The binder covers a patch of strands and loops on a glutamine amidotransferase domain-containing protein from Eubacteriales, where exposed hydrophobic side chains lie among charged ones.

Target sequence: MVLYLGGKELYAFIAQTGAVLSCDVGEENIEKIIIAEASENAISAVKFAMDNQIPLLGVLDGYQGVICAFGGECAPVECAEGKQEWAVIDADMPVFKGLESVVKVCRGSPVALVEETKPQELDCIARAETGEVLAVRNVLSSGGYGDIYAVNFYIHSSLTPNGIDIINNFLNL

Starting binder: MREELLEELRRLFAEYSRRFGMTREQVIKYFEVLRRADDPDVDEEEARRILREAIEDLRRALRRG

Modelled complex:
Amino acid sequence: MVLYLGGKELYAFIAQTGAVLSCDVGEENIEKIIIAEASENAISAVKFAMDNQIPLLGVLDGYQGVICAFGGECAPVECAEGKQEWAVIDADMPVFKGLESVVKVCRGSPVALVEETKPQELDCIARAETGEVLAVRNVLSSGGYGDIYAVNFYIHSSLTPNGIDIINNFLNL
Amino acid sequence: MREELLEELRRLFAEYSRRFGMTREQVIKYFEVLRRADDPDVDEEEARRILREAIEDLRRALRRG
Repeated sequence: MVLYLGGKELYAFIAQTGAVLSCDVGEENIEKIIIAEASENAISAVKFAMDNQIPLLGVLDGYQGVICAFGGECAPVECAEGKQEWAVIDADMPVFKGLESVVKVCRGSPVALVEETKPQELDCIARAETGEVLAVRNVLSSGGYGDIYAVNFYIHSSLTPNGIDIINNFLNL
Repeated sequence: MREELLEELRRLFAEYSRRFGMTREQVIKYFEVLRRADDPDVDEEEARRILREAIEDLRRALRRG
């Protein structure tokens, strides 16, 4: 069961994989969480995922939700939302398995992590060609990685050709 | 060959990022090198020189780490 907090377009994109989605935060068989909003429910979902060791992916506004949940800040950046641009990704990350390290993405919300506020619990795993942090992953106090991820690009756009691969990689964690 | 230089640059950049993190400065430099080498006013020999310089810079940075 995948808990989903977000809009209908991304819901439909995820559902095409065959994933069983629920929008009910009270669901008991939550194996994965995807958030595409920066609501208080989304921030609570990040804490719940951490406490229960459930993988979580924040997308678009969910990227802000994840960053805020860890105490970081986002601010406006000069980017053309919806424009296809190059990005660098850390291809060693499980969600990016099988991808090249330089990929095309459909740019998401015109905000980015203010790097001076980056929590030590978050690592940058992708950057736009202009340098903005496009993706993060949490770091555990033990020194290894957790399974909280966030991306600030339209993962479900045809202008993000590897978007379906990223979703499938996440769902197969 | 230009393709060989591009692949070597990509490989070294990926290795640098794994060891030292994906820094804003290095990502911007990487794409600046690609733009300079792809400039229509730059001939093939100059493009290769730009790529070889970037490769050597990354090799040097990796040796210091």

All structures here are computed, and every change in binding is a prediction from the modelled interface, not a measurement.

The binder lies across the target's strand residues W86, V88, V102 and R127, with the acidic D90, D92, E115 and E129 nearby. It reaches them from its first helix (F13, R18), a connecting loop (M22) and its second helix (R24 to R35).

## Design 1

In R18K/R24Y/Y30W/F31L, the binder gives up salt bridges from R18 to the target's D92 and from R24 to E115. Y30 rests on the target's V102, and F31 on W86, V88, V102 and E129. Given these replacements, the variant is expected to fall far short of the starting design in binding. It has no reliable placement, so the cause cannot be traced.

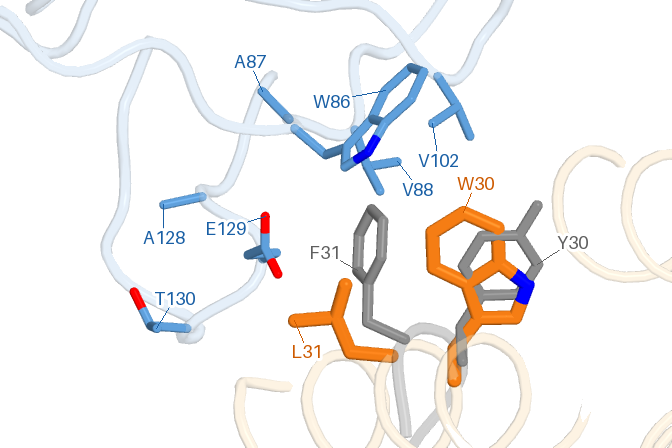
F31L and Y30W on the earlier pose near the target's W86, V88 and V102, with old side chains gray, new ones orange and target residues blue. Throughout, dashed lines are the polar contacts of just the one model drawn; a bond that most other predictions lack is treated as absent in the text.

## Design 2

R24Y/V27H again replaces the E115 partner, along with a binder valine that sits against the target's V88 and R127. If tested, it should come out far behind the running best. No convincing complex forms; a polar ring may fit poorly in the valine's space.

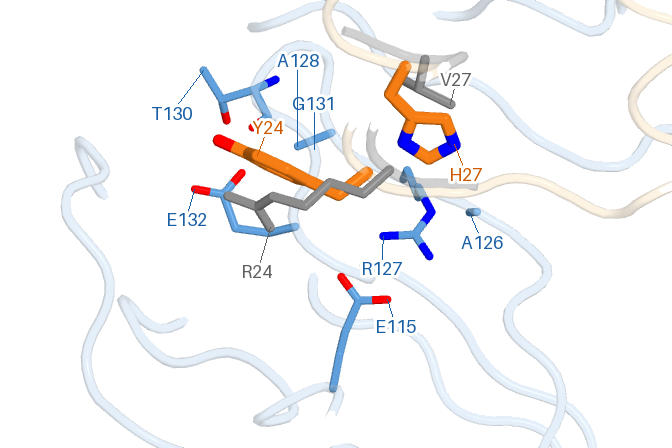
R24Y and V27H on the earlier pose, near the target's E115, R127 and G131.

## Design 3

R24Q/F31Y neutralizes the binder's R24 and adds a hydroxyl to the ring covering the target's W86, V88 and V102. The pair seems to diminish affinity sharply in the model. The pose is uncertain, though a hydroxyl could be costly on that hydrophobic surface.

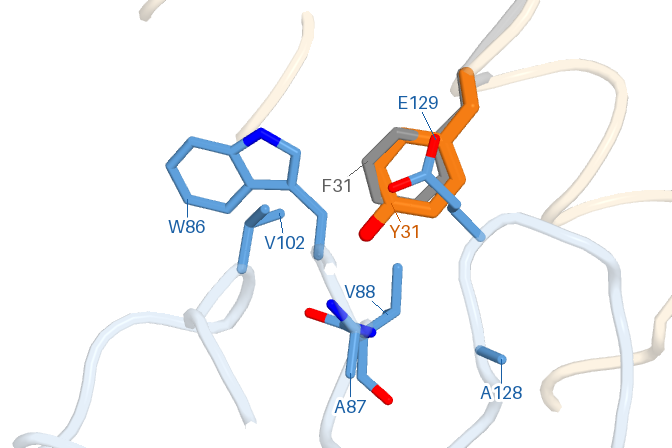
F31Y on the earlier pose, near the target's W86, V88 and V102.

## Design 4

M22V/R24W pairs another replacement of R24 with one at the binder's M22, which spans the target's V88 to D90 and C124 to R127 and hydrogen-bonds to R127 through the backbone. The variant is expected to bind far less well than the running best. It finds no settled position, perhaps partly because valine lacks methionine's reach.

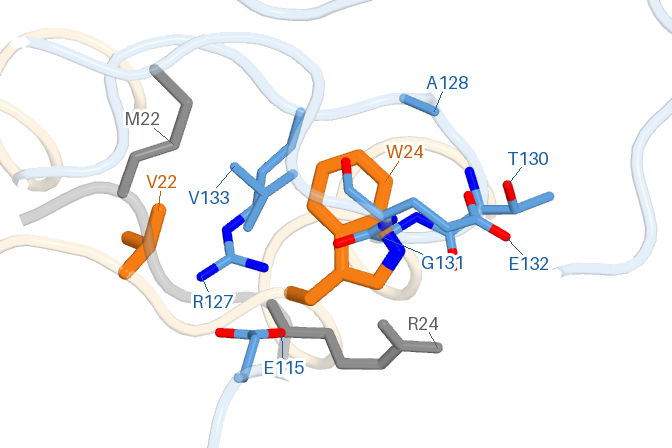
R24W and M22V on the earlier pose, near the target's E115, R127 and G131.

## Design 5

R24L/F31L puts leucines in place of the binder's E115 partner and its ring over W86, V88 and V102. If tested, it should come out ahead of the running best, and both replacements are carried forward.

The pose shifts. L24 lies against the target's R127 and G131, while L31 keeps V88, V102 and E129. The binder's R10 and R18 gain salt bridges to D92 and D90 respectively, which may offset the lost E115 pairing. F31L also appears in design 1, so its company evidently matters.

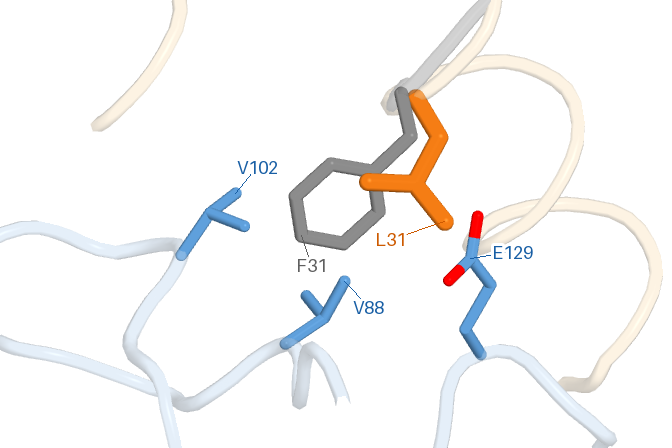
F31L, with the old binder laid onto the new pose, beside the target's V88, V102 and E129.

## Design 6

T23I/V27R replaces a binder threonine that only grazes the target's R127, and the valine against V88 and R127. The pair seems to weaken predicted binding greatly. No dependable pose emerges; plausibly, arginine is too long here and is repelled by R127.

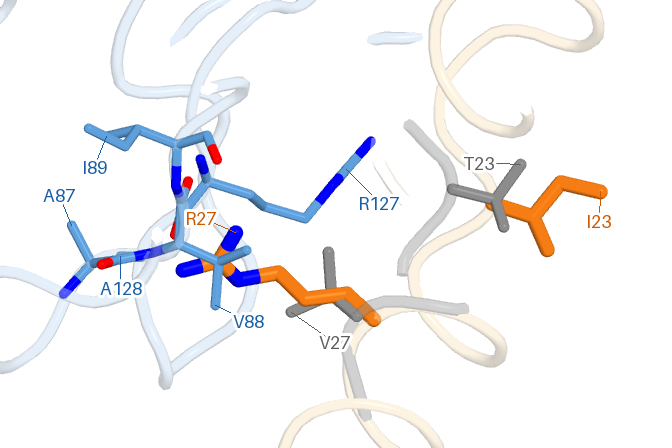
V27R and T23I on the earlier pose, near the target's V88 and R127.

## Design 7

V27K/L31G changes two binder residues touching the target's V88, with L31 also covering V102 and E129. Given this pair, the variant is expected to fall far short of the running best. Its placement is unresolved, but glycine would strip away hydrophobic cover and could loosen the helix.

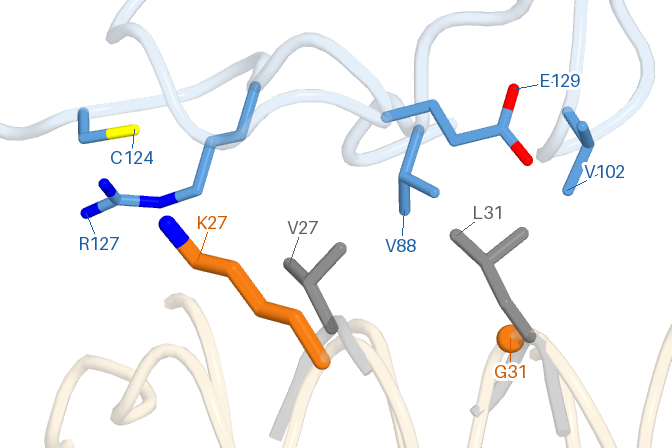
V27K and L31G on the earlier pose, near the target's V88, V102 and R127.

## Design 8

In R10K/M22Y/L24R/I28V, the binder's outgoing R10 pairs with the target's D92, M22 spans I89, D90 and C124 to R127, L24 meets R127 and G131, and I28 has no steady partner. If tested, this set should come out ahead, and it becomes the running best.

The pose shifts again. K10 pairs with the target's E100, and Y22 lies on V88 and D90, keeping the backbone bond to R127. R24 recovers E115 and hydrogen-bonds to the T130 backbone, while V28 only brushes the nearby loop. The binder's R35 regains its starting salt bridge to E129 as R18 loses its own. The restored polar contacts may outweigh R24's closeness to the positive R127, but no single replacement can be credited.

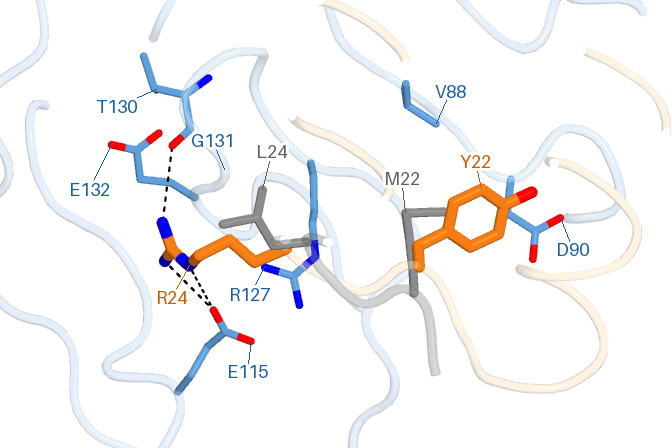
M22Y and L24R beside the target's V88, D90, E115, R127 and T130.

## Design 9

R24K/Y30V alters the binder's link to the target's E115 and T130, and a tyrosine now resting on V88. Modelled affinity seems to drop steeply, and the binder has no clear seat. Lysine keeps the charge, so arginine's hydrogen-bonding geometry, the tyrosine's bulk or both may matter.

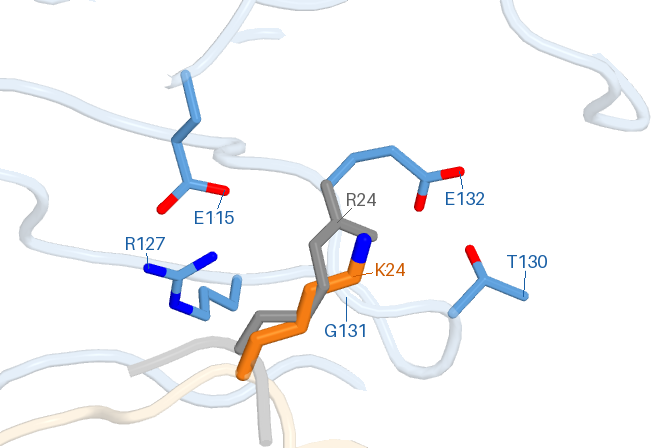
R24K near the target's E115, R127 and T130.

## Design 10

Y22F/R24A/V28A/R35G trims the binder's tyrosine on the target's V88 and D90, the lightly engaged V28, and the arginines paired with E115 and E129. The variant is expected to bind far more weakly than the running best.

F22 actually touches more of the target, and the binder's R18 regains D92. But A24 meets only R127, and A28 and G35 hold nothing steadily. The extra contacts apparently cannot repay the lost salt bridges.

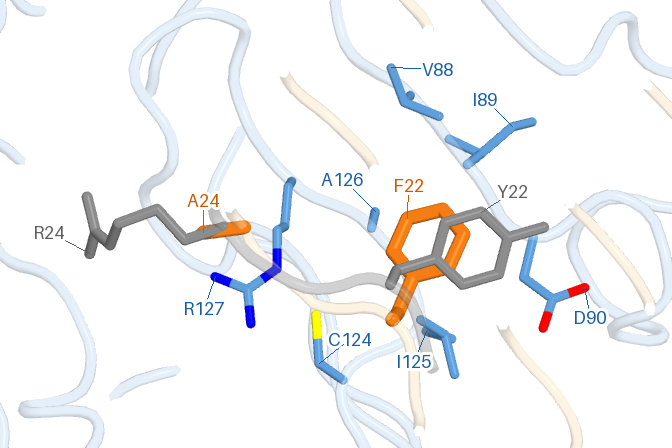
Y22F and R24A, with the target's V88 to D90 and C124 to R127.

## Design 11

K10T/T23D replaces the binder's partner for the target's E100 and the threonine grazing R127. If tested, it should come out behind the running best. T10 merely brushes S101, and D23 forms no salt bridge with R127, so the lost E100 pairing may go uncompensated.

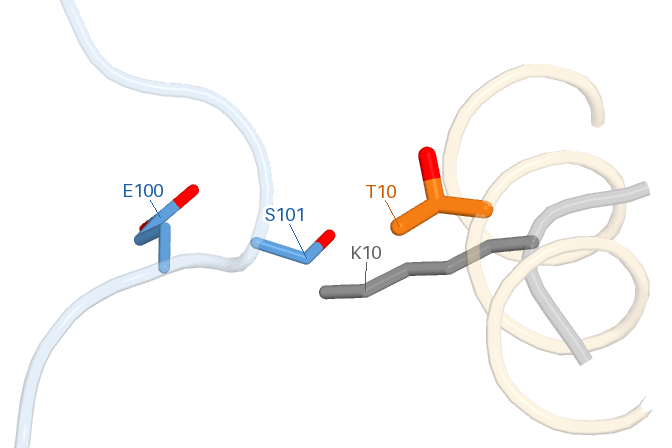
K10T beside the target's E100 and S101.

## Design 12

Y22H/R35N changes the binder's ring on the target's V88 and D90 and its arginine paired with E129. The pair seems to reduce predicted affinity greatly. H22 preserves the tyrosine's contacts, whereas N35 has no steady partner. That points toward the lost salt bridge, although histidine's polarity could contribute.

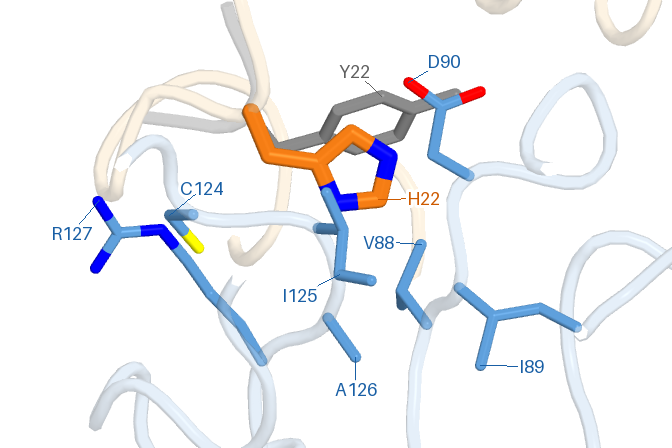
Y22H beside the target's V88, I89, D90 and R127.

## Design 13

R24P/L34F replaces the binder's link to E115 and T130, and a leucine at the fringe of the target's V102. Given these, the variant is expected to fall far short of the running best. No trustworthy pose results; proline offers neither arginine's charge nor its hydrogen bonds.

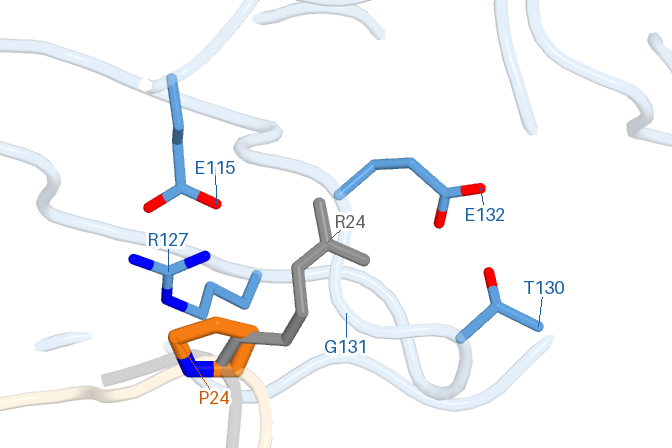
R24P near the target's E115, R127 and T130.

## Design 14

T23K/V33A changes the binder threonine skimming the target's R127 and a valine with no steady target contact. If tested, it should come out ahead of the running best, and both are kept.

K23 still only skims R127, and A33 stays out of contact, while the binder's R35 now also leans on W86. Alanine may favor the helix, but the contacts do not really explain the gain.

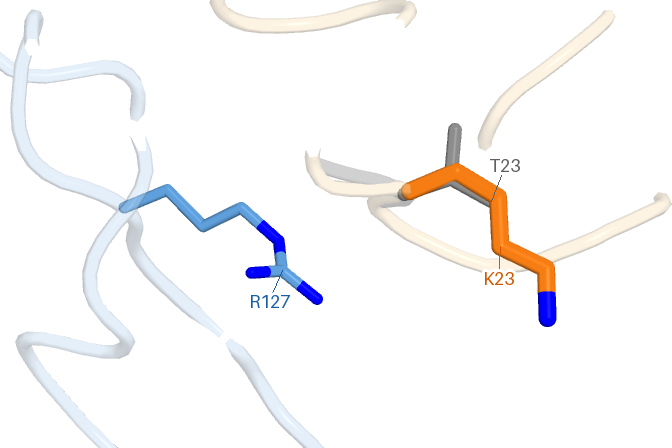
T23K beside the target's R127.

## Design 15

Y30V/R35I removes the binder's tyrosine on the target's V88 and its arginine on W86 and E129. Predicted affinity seems to fall sharply, with no firm placement. Both new residues are beta-branched, which suits helices poorly, and neither can pair with E129.

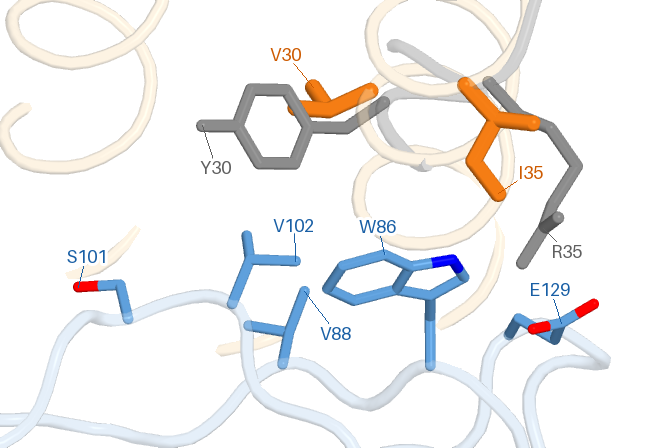
R35I and Y30V near the target's W86, V88 and E129.

## Design 16

F13G/K23E/R24F/V28S replaces the binder's ring on the target's V88, its link to E115 and T130, and the lightly engaged K23 and V28. The variant is expected to bind far less well than the running best. Its pose is undetermined; losing hydrophobic cover and a salt bridge together is a plausible cause.

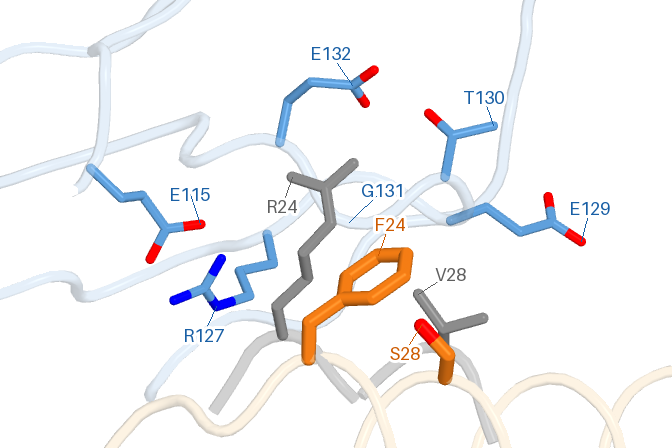
R24F and V28S on the earlier pose, near the target's E115, R127 and T130.

## What this target wants

The best overall is design 14, carrying R10K/M22Y/T23K/I28V/F31L/V33A relative to the start. It is predicted to bind far better, with a confidently modelled interface.

Final binder: MREELLEELKRLFAEYSRRFGYKREQVVKYLEALRRADDPDVDEEEARRILREAIEDLRRALRRG

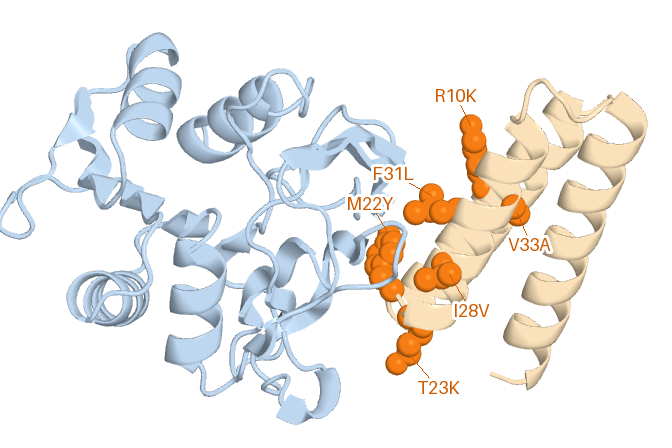
The final complex, target pale blue and binder pale orange, with side chains that differ from the start as orange spheres.

The predictions favor hydrophobic cover around the target's V88, supplied by the binder's F13, Y22, V27, Y30 and L31. L31 extends this to W86 and V102, and L34 adds to W86. Position 22 does well with methionine or tyrosine, and keeps its backbone bond to R127 in the well-defined poses.

Around this core, they favor the binder's R24 for the target's E115 and T130 backbone, R35 for E129 and W86, and probably a basic residue at 10. Leucine is the only alternative at 24 seen in an improved design, and it comes with a shifted pose.

The predictions disfavor aromatics at 24, large polar or charged residues at 27, glycine at 13 or 31, valine at 22 or 30, and loss of the arginine at 35. Every replacement came with others, so these preferences remain inferences from combinations.